# Reading an Interface One Substitution at a Time: A Minibinder on an ATP-Cone Domain

Let me start with the two chains. The target was an ATP-cone domain-containing protein from Clostridium, and the sequence shown may be only one domain of it. ATP-cones are best known as regulatory nucleotide-binding domains.

Target sequence: MKVIKRDGRIEEFVIDKVRTSLARTSDEAKNPLTDGDLKVIEERIMRDLMALKKDKIESRQIRDVILEKLNYCGFSGIARKYESRK

The binder was a minibinder of 63 residues.

Starting binder sequence: GLRDLSPDEQERIFRERVGPRLPPEALRRIDRRAYELEEELGRPPSFLDVAAAVLAEMAREAQ

The site on the target was a patch made mostly of helix. D37, V40, I41 and R44 lay along one stretch, E68, N71, Y72 and C73 along another, and G74 and F75 formed a loop leading into S76 and G77. It mixed greasy surface with charges of both signs.

The starting binder met it mainly through its second helix. There R33 and L37 lay against the target's Y72, with L37 also reaching C73. E40 paired with R44, and L41 sat among D37, V40 and F75. Just beyond that helix, R43 formed a salt bridge with D37, and on helix 3 D49 met G74 and S76.

A word of caution: every structure and every ranking here was computed by a model judging predicted interfaces, and nothing was measured at the bench. Each design was compared with the best one so far, which I'll call the working design.

## 1. E40V

The first substitution was E40V, on the binder's second helix. In the starting design, E40 rested against the target's V40 and formed a salt bridge with R44. Would a greasy side chain do as well there?

E40V on the binder was predicted to have decreased affinity relative to the working design, so the start was kept. The model gave no reliable pose for V40 of the binder. Valine carries no charge, so losing the partner for R44 probably mattered.

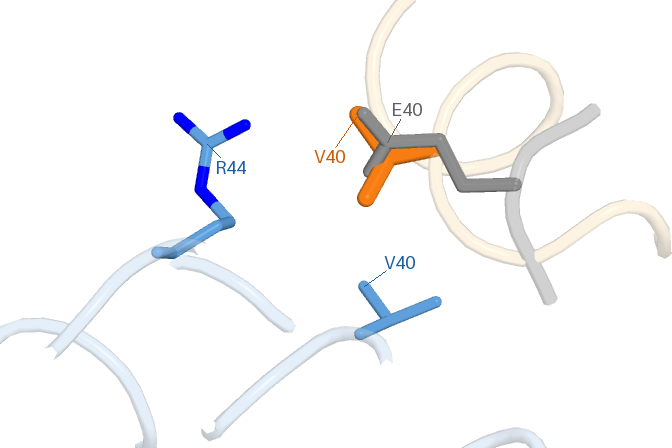
Close-up of E40V with the target's V40 and R44; the old side chain is gray, the new one orange and the target's residues blue. Only one of the repeated predictions is pictured each time, with dashes for its possible hydrogen bonds; the text counts only contacts that most of the models share.

## 2. R43G and D49E

Two substitutions came together here. R43, in the loop after helix 2, held a salt bridge with the target's D37. D49, on helix 3, packed against G74 and S76 and hydrogen-bonded to S76. The design carried R43G and D49E.

Given both changes, the binder was expected to bind the target worse, and the working design stayed as it was. Neither new residue could be placed with confidence. Glycine has no side chain to pair with D37, while glutamate keeps the charge of aspartate but is longer. Either change could have contributed, and this design could not separate them.

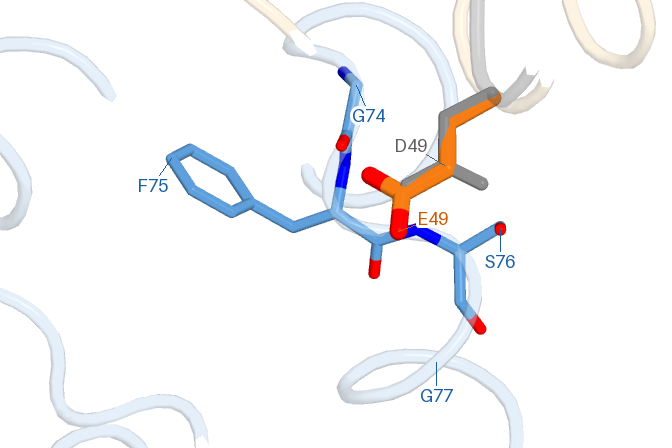
Close-up of D49E, laid onto the earlier design's pose, with the target's G74, F75, S76 and G77.

## 3. A53L

A53 sat on helix 3, only grazing the target's N71 and Y72. A53L put a much larger greasy side chain at that edge.

Compared with the working design, A53L was predicted to reduce affinity for the target, and it was set aside. No trustworthy placement came back for L53. The likely reason is size: where alanine just brushed the surface, leucine may have had too little room.

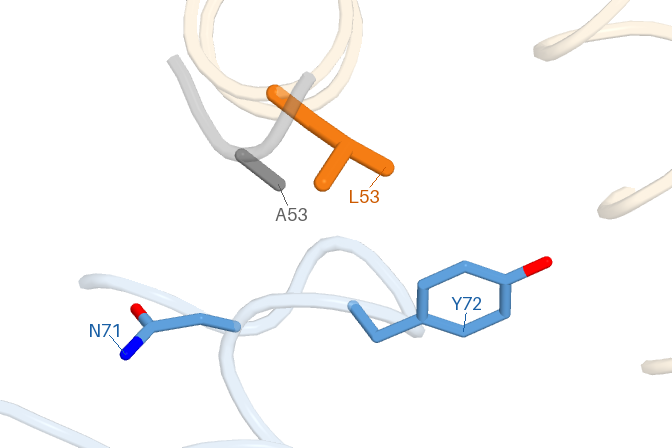
Close-up of A53L with the target's N71 and Y72.

## 4. E39R

E39 was on helix 2, but it made no steady contact with the target. E39R reversed its charge from negative to positive.

The E39R variant was predicted to have lower affinity than the working design, which therefore stayed in place. The model was unsure where R39 went, and since E39 had touched nothing on the target, the contacts don't explain the drop.

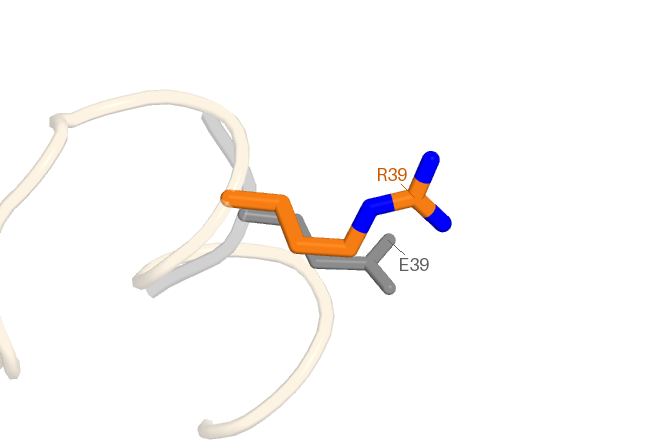
Close-up of E39R, where no target residue is close enough to be drawn.

## 5. D49E

This design took D49E alone, still on the starting binder. As before, D49 packed on the target's G74 and S76 and hydrogen-bonded to S76.

With D49E, the binder would likely bind the target worse, according to the model, and the working design was unchanged. That made D49E unfavorable by itself, although the share owed to R43G in the earlier pair remained open. E49 had no dependable pose. As the charge was the same, the extra length of glutamate is the likelier problem.

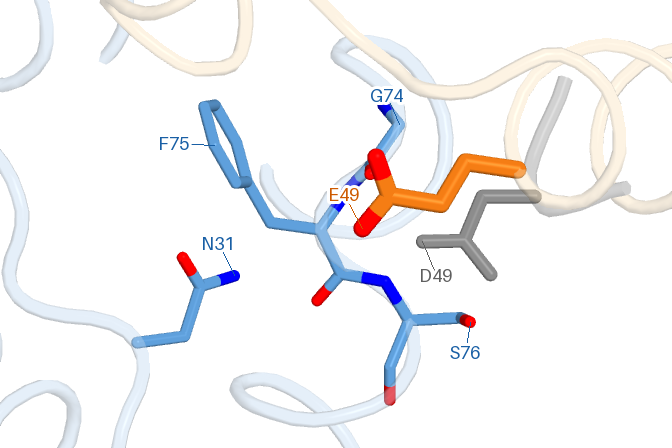
Close-up of D49E, laid onto the earlier design's pose, with the target's N31, G74, F75 and S76.

## 6. E38H and L41F

Another pair, both on helix 2. E38 had no steady target contact. L41 was in the thick of things, packed on D37, V40 and F75. The substitutions were E38H and L41F.

Compared with the working design, the pair was predicted to enhance affinity for the target by a large margin, and it became the new working design. F41 kept all of leucine's contacts and added I41 and C73 of the target. H38 still touched nothing steadily. Elsewhere, R33 gained a hydrogen bond to the backbone of Y72, while L37 let go of Y72 and kept C73. A larger aromatic ring plausibly covered more of this greasy pocket, but the two changes arrived together, so the credit can't be assigned.

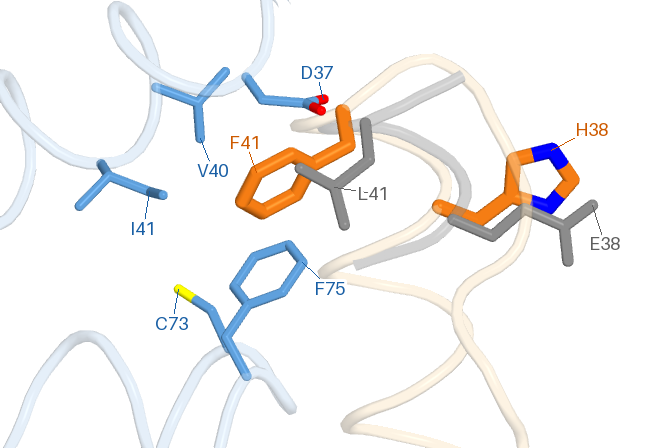
Close-up of L41F and E38H with the target's D37, V40, I41, C73 and F75.

## 7. L37W

L37, one helical turn before F41, now packed on the target's C73. L37W swapped it for the bulkiest greasy side chain available.

L37W on the binder was predicted to have much lower affinity than the working design, so leucine stayed. W37 could not be placed confidently. Tryptophan is greasy too, so bulk is the more likely fault.

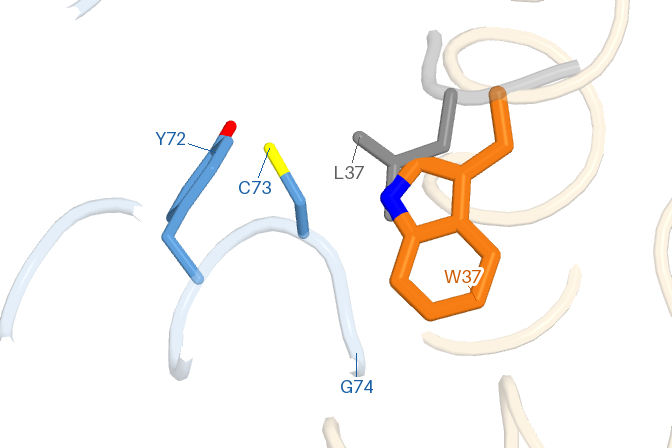
Close-up of L37W with the target's Y72, C73 and G74.

## 8. D49N

Back to helix 3. In the working design's pose, D49 packed on the target's G74. D49N kept nearly the same size and shape but removed the negative charge.

Given D49N, the binder was expected to bind the target no differently, and the working design was retained. N49 still packed on G74 and also hydrogen-bonded to its backbone. E36 of the binder picked up a salt bridge with R44 and packing on Y72. Asparagine is polar and close in size to aspartate, which may be why the swap was tolerated.

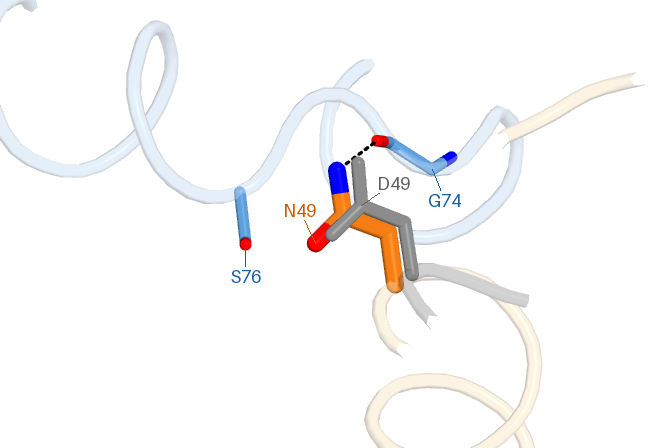
Close-up of D49N with the target's G74 and S76.

## 9. R33Y

R33, on helix 2, packed on the target's Y72 and hydrogen-bonded to its backbone. R33Y offered an aromatic ring with a hydroxyl in place of the positive charge.

Compared with the working design, R33Y was predicted to reduce affinity for the target sharply, and it was dropped. Yet its contacts looked rich. Y33 kept both interactions with Y72 and added a hydrogen bond to R44, D49 bonded to the backbone of S76 and packed on it, and A53 packed on Y72. These contacts don't explain the result, a reminder that a longer list of contacts need not mean a better design.

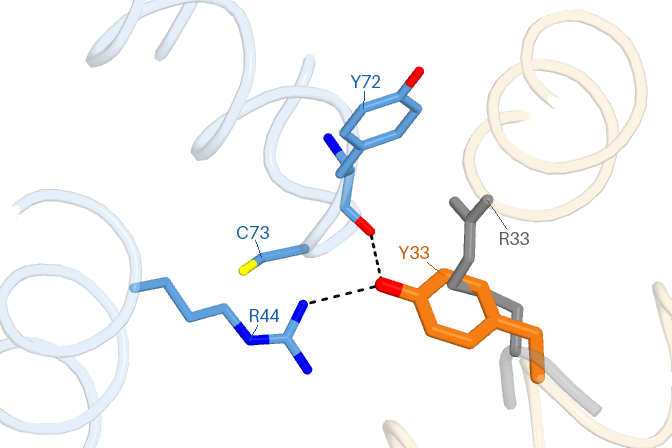
Close-up of R33Y with the target's R44, Y72 and C73.

## 10. A34V

A34 was next door on helix 2, with no steady target contact. A34V made it somewhat larger and greasier.

The A34V variant was predicted to have increased affinity relative to the working design, and it was carried forward. V34 made no steady contact with the target either, so the gain isn't explained by anything seen at the interface. Any effect was presumably indirect.

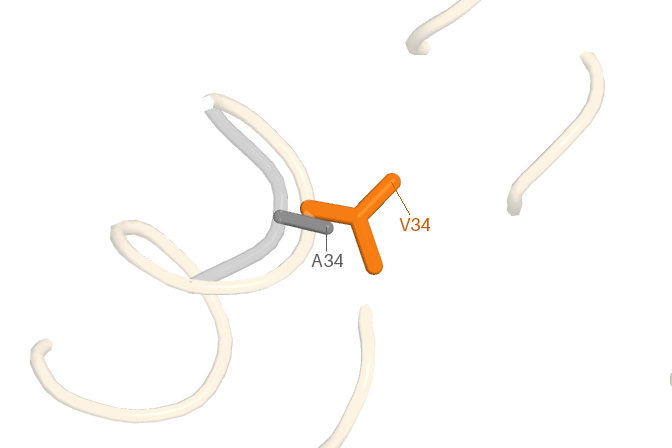
Close-up of A34V, where no target residue is close enough to be drawn.

## 11. D49S and E57R

Two helix 3 positions changed at once. D49 packed on the target's G74 and hydrogen-bonded to S76, and E57 only brushed Y72. The substitutions were D49S and E57R.

With both in place, the binder would likely bind the target far worse, the model suggested, and the working design held. Neither S49 nor R57 had a reliable pose. Serine is shorter than aspartate and uncharged, and arginine reversed the charge at 57. Either could have hurt, and the pair doesn't say which.

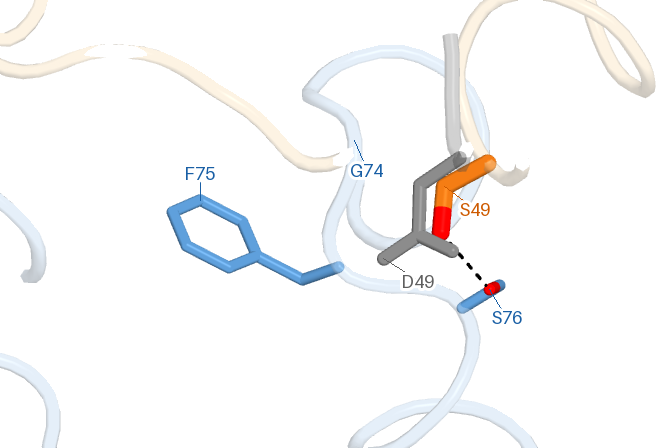
Close-up of D49S with the target's G74, F75 and S76.

## 12. R33F and R43G

This design combined R33F with R43G. R33 packed on the target's Y72 and hydrogen-bonded to its backbone, while R43 held its salt bridge with D37.

Compared with the working design, the pair was predicted to reduce affinity for the target strongly, and neither change was kept. Neither F33 nor G43 was placed with confidence. Together they removed two positive charges, one of them paired with D37, but their separate shares were unclear.

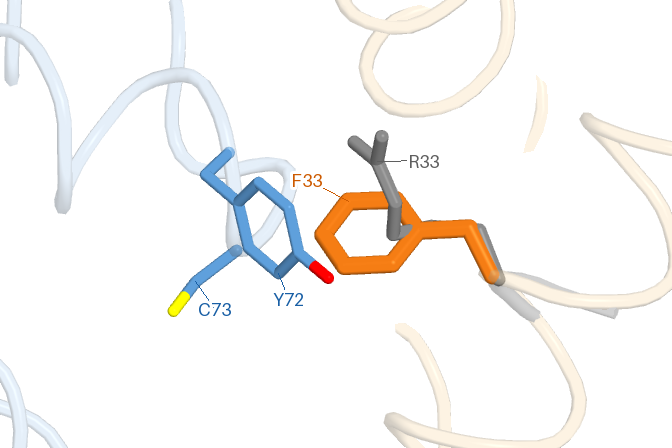
Close-up of R33F, laid onto the earlier design's pose, with the target's Y72 and C73.

## 13. E57W

E57, on helix 3, still only brushed the target's Y72. E57W traded its charge for a large aromatic surface that might, in principle, have covered that tyrosine.

E57W on the binder was predicted to have much lower affinity than the working design, so E57 remained. The pose of W57 was uncertain. A big, greasy side chain may simply have been a poor fit at this lightly touched edge.

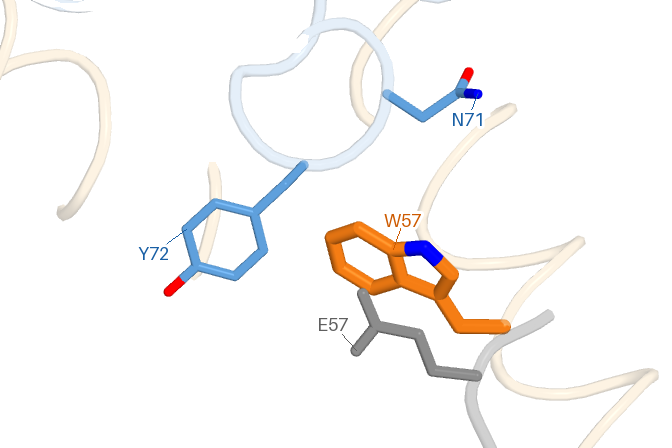
Close-up of E57W with the target's N71 and Y72.

## 14. R33F

Here R33F stood alone. The arginine it replaced packed on the target's Y72 and hydrogen-bonded to its backbone.

Given R33F, the binder was expected to bind the target far worse, and the working design kept its arginine. So R33F was heavily unfavorable without any help from R43G. F33 had no dependable pose. Phenylalanine's side chain can neither carry a charge nor form that hydrogen bond, a likely part of the cost.

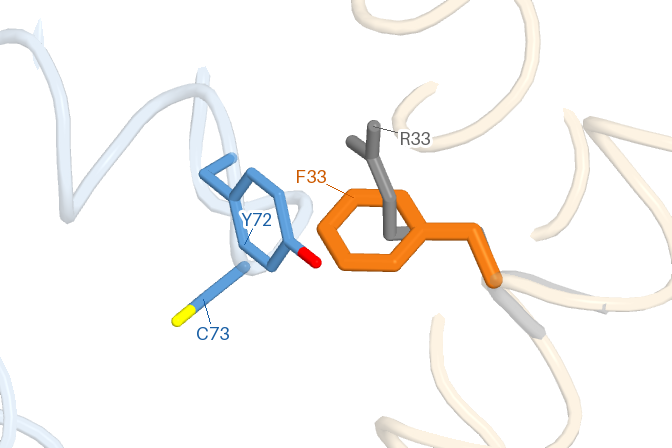
Close-up of R33F on its own, laid onto the earlier design's pose, with the target's Y72 and C73.

## 15. F41N

F41 packed on five target residues: D37, V40, I41, C73 and F75. F41N put a small polar side chain in the middle of them.

Compared with the working design, F41N was predicted to reduce affinity for the target greatly, and phenylalanine stayed. N41 could not be placed reliably. Asparagine is smaller and polar, so it probably gave up much of the greasy packing.

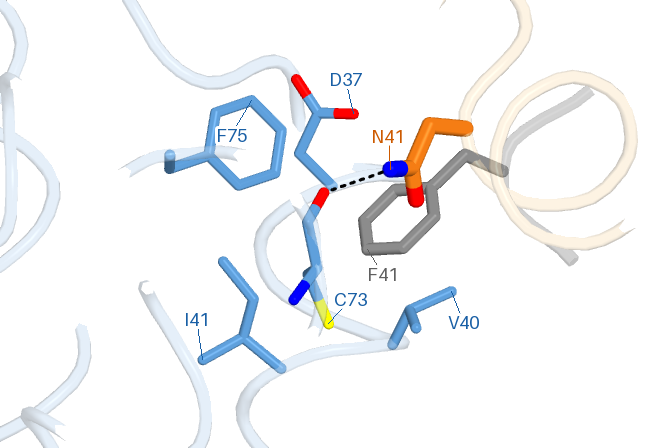
Close-up of F41N with the target's D37, V40, I41, C73 and F75.

## 16. L37R

L37 packed on the target's C73. L37R brought in a long, positively charged side chain.

The L37R variant was predicted to have far lower affinity than the working design, which kept its leucine. R37 had no trustworthy pose. A charge is poorly suited to a spot where leucine made greasy contact, and the target's own R44 was in the neighborhood.

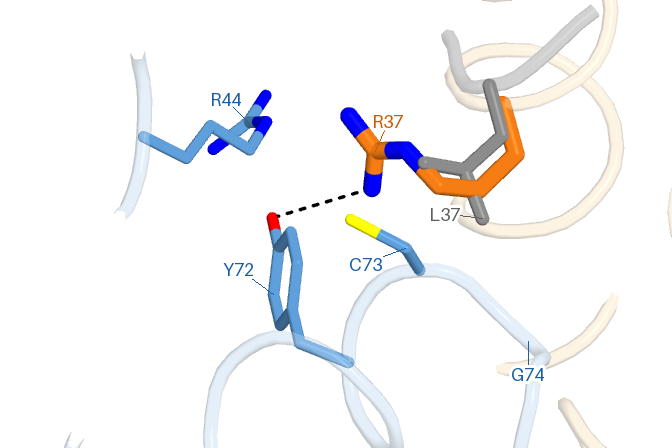
Close-up of L37R with the target's R44, Y72, C73 and G74.

## 17. V18F

V18 was on helix 1, away from the interface, with no steady target contact. V18F enlarged it to an aromatic ring.

With V18F, the binder would likely bind the target better, by the model's estimate, and the change was adopted. F18 made no steady target contact either, so the interface doesn't explain the gain.

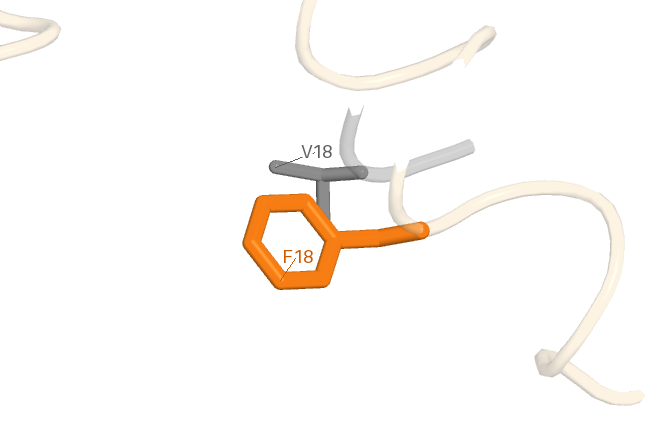
Close-up of V18F, where no target residue is close enough to be drawn.

## The final design

The overall best was this last working design, carrying V18F, A34V, E38H and L41F. It was predicted to bind far better than the start, with an interface the model placed confidently.

Final binder sequence: GLRDLSPDEQERIFRERFGPRLPPEALRRIDRRVYELHEEFGRPPSFLDVAAAVLAEMAREAQ

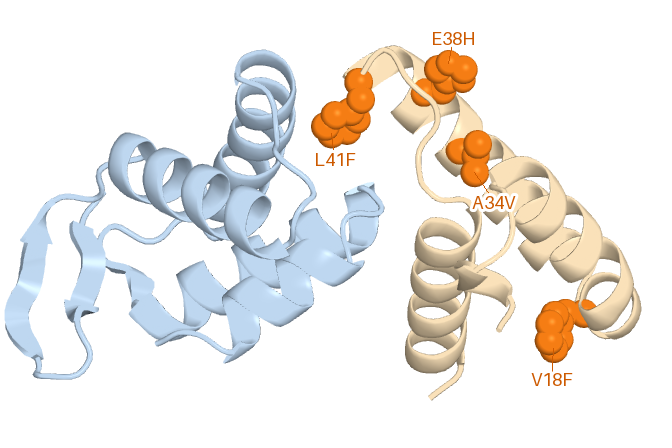
The whole final complex, with the target pale blue, the binder pale orange and the side chains that differ from the start shown as orange spheres.

## What this target wants from a binder

The predictions favor a greasy center on helix 2 with charged residues around it. At 41, they favor a large aromatic: F41 covered D37, V40, I41, C73 and F75, and asparagine there was heavily penalized. The gain from leucine to phenylalanine came alongside E38H, so its size is uncertain. At 37, facing C73, they favor leucine over either bulky tryptophan or charged arginine.

Around that center, E40 suits R44, and valine lost out there. R33 is favored beside Y72. Both aromatic replacements were far worse, perhaps because they lacked the positive charge, though tyrosine's contacts gave no clear reason. R43 pairs sensibly with D37, but its removal was only tried alongside other changes.

At 49, near G74 and S76, a short polar side chain of aspartate's size is favored. Asparagine did equally well, glutamate did worse, and serine was tested only with E57R. At the edge, the predictions advise against bulk at 53 and 57. E57 lies near the target's E68, a pairing of like charges, yet neither replacement helped, and arginine was never tried there alone.

Finally, A34V and V18F were favored without touching the target, while E39R, also out of contact, was not. Positions away from the interface deserve testing too, with the reasons left open.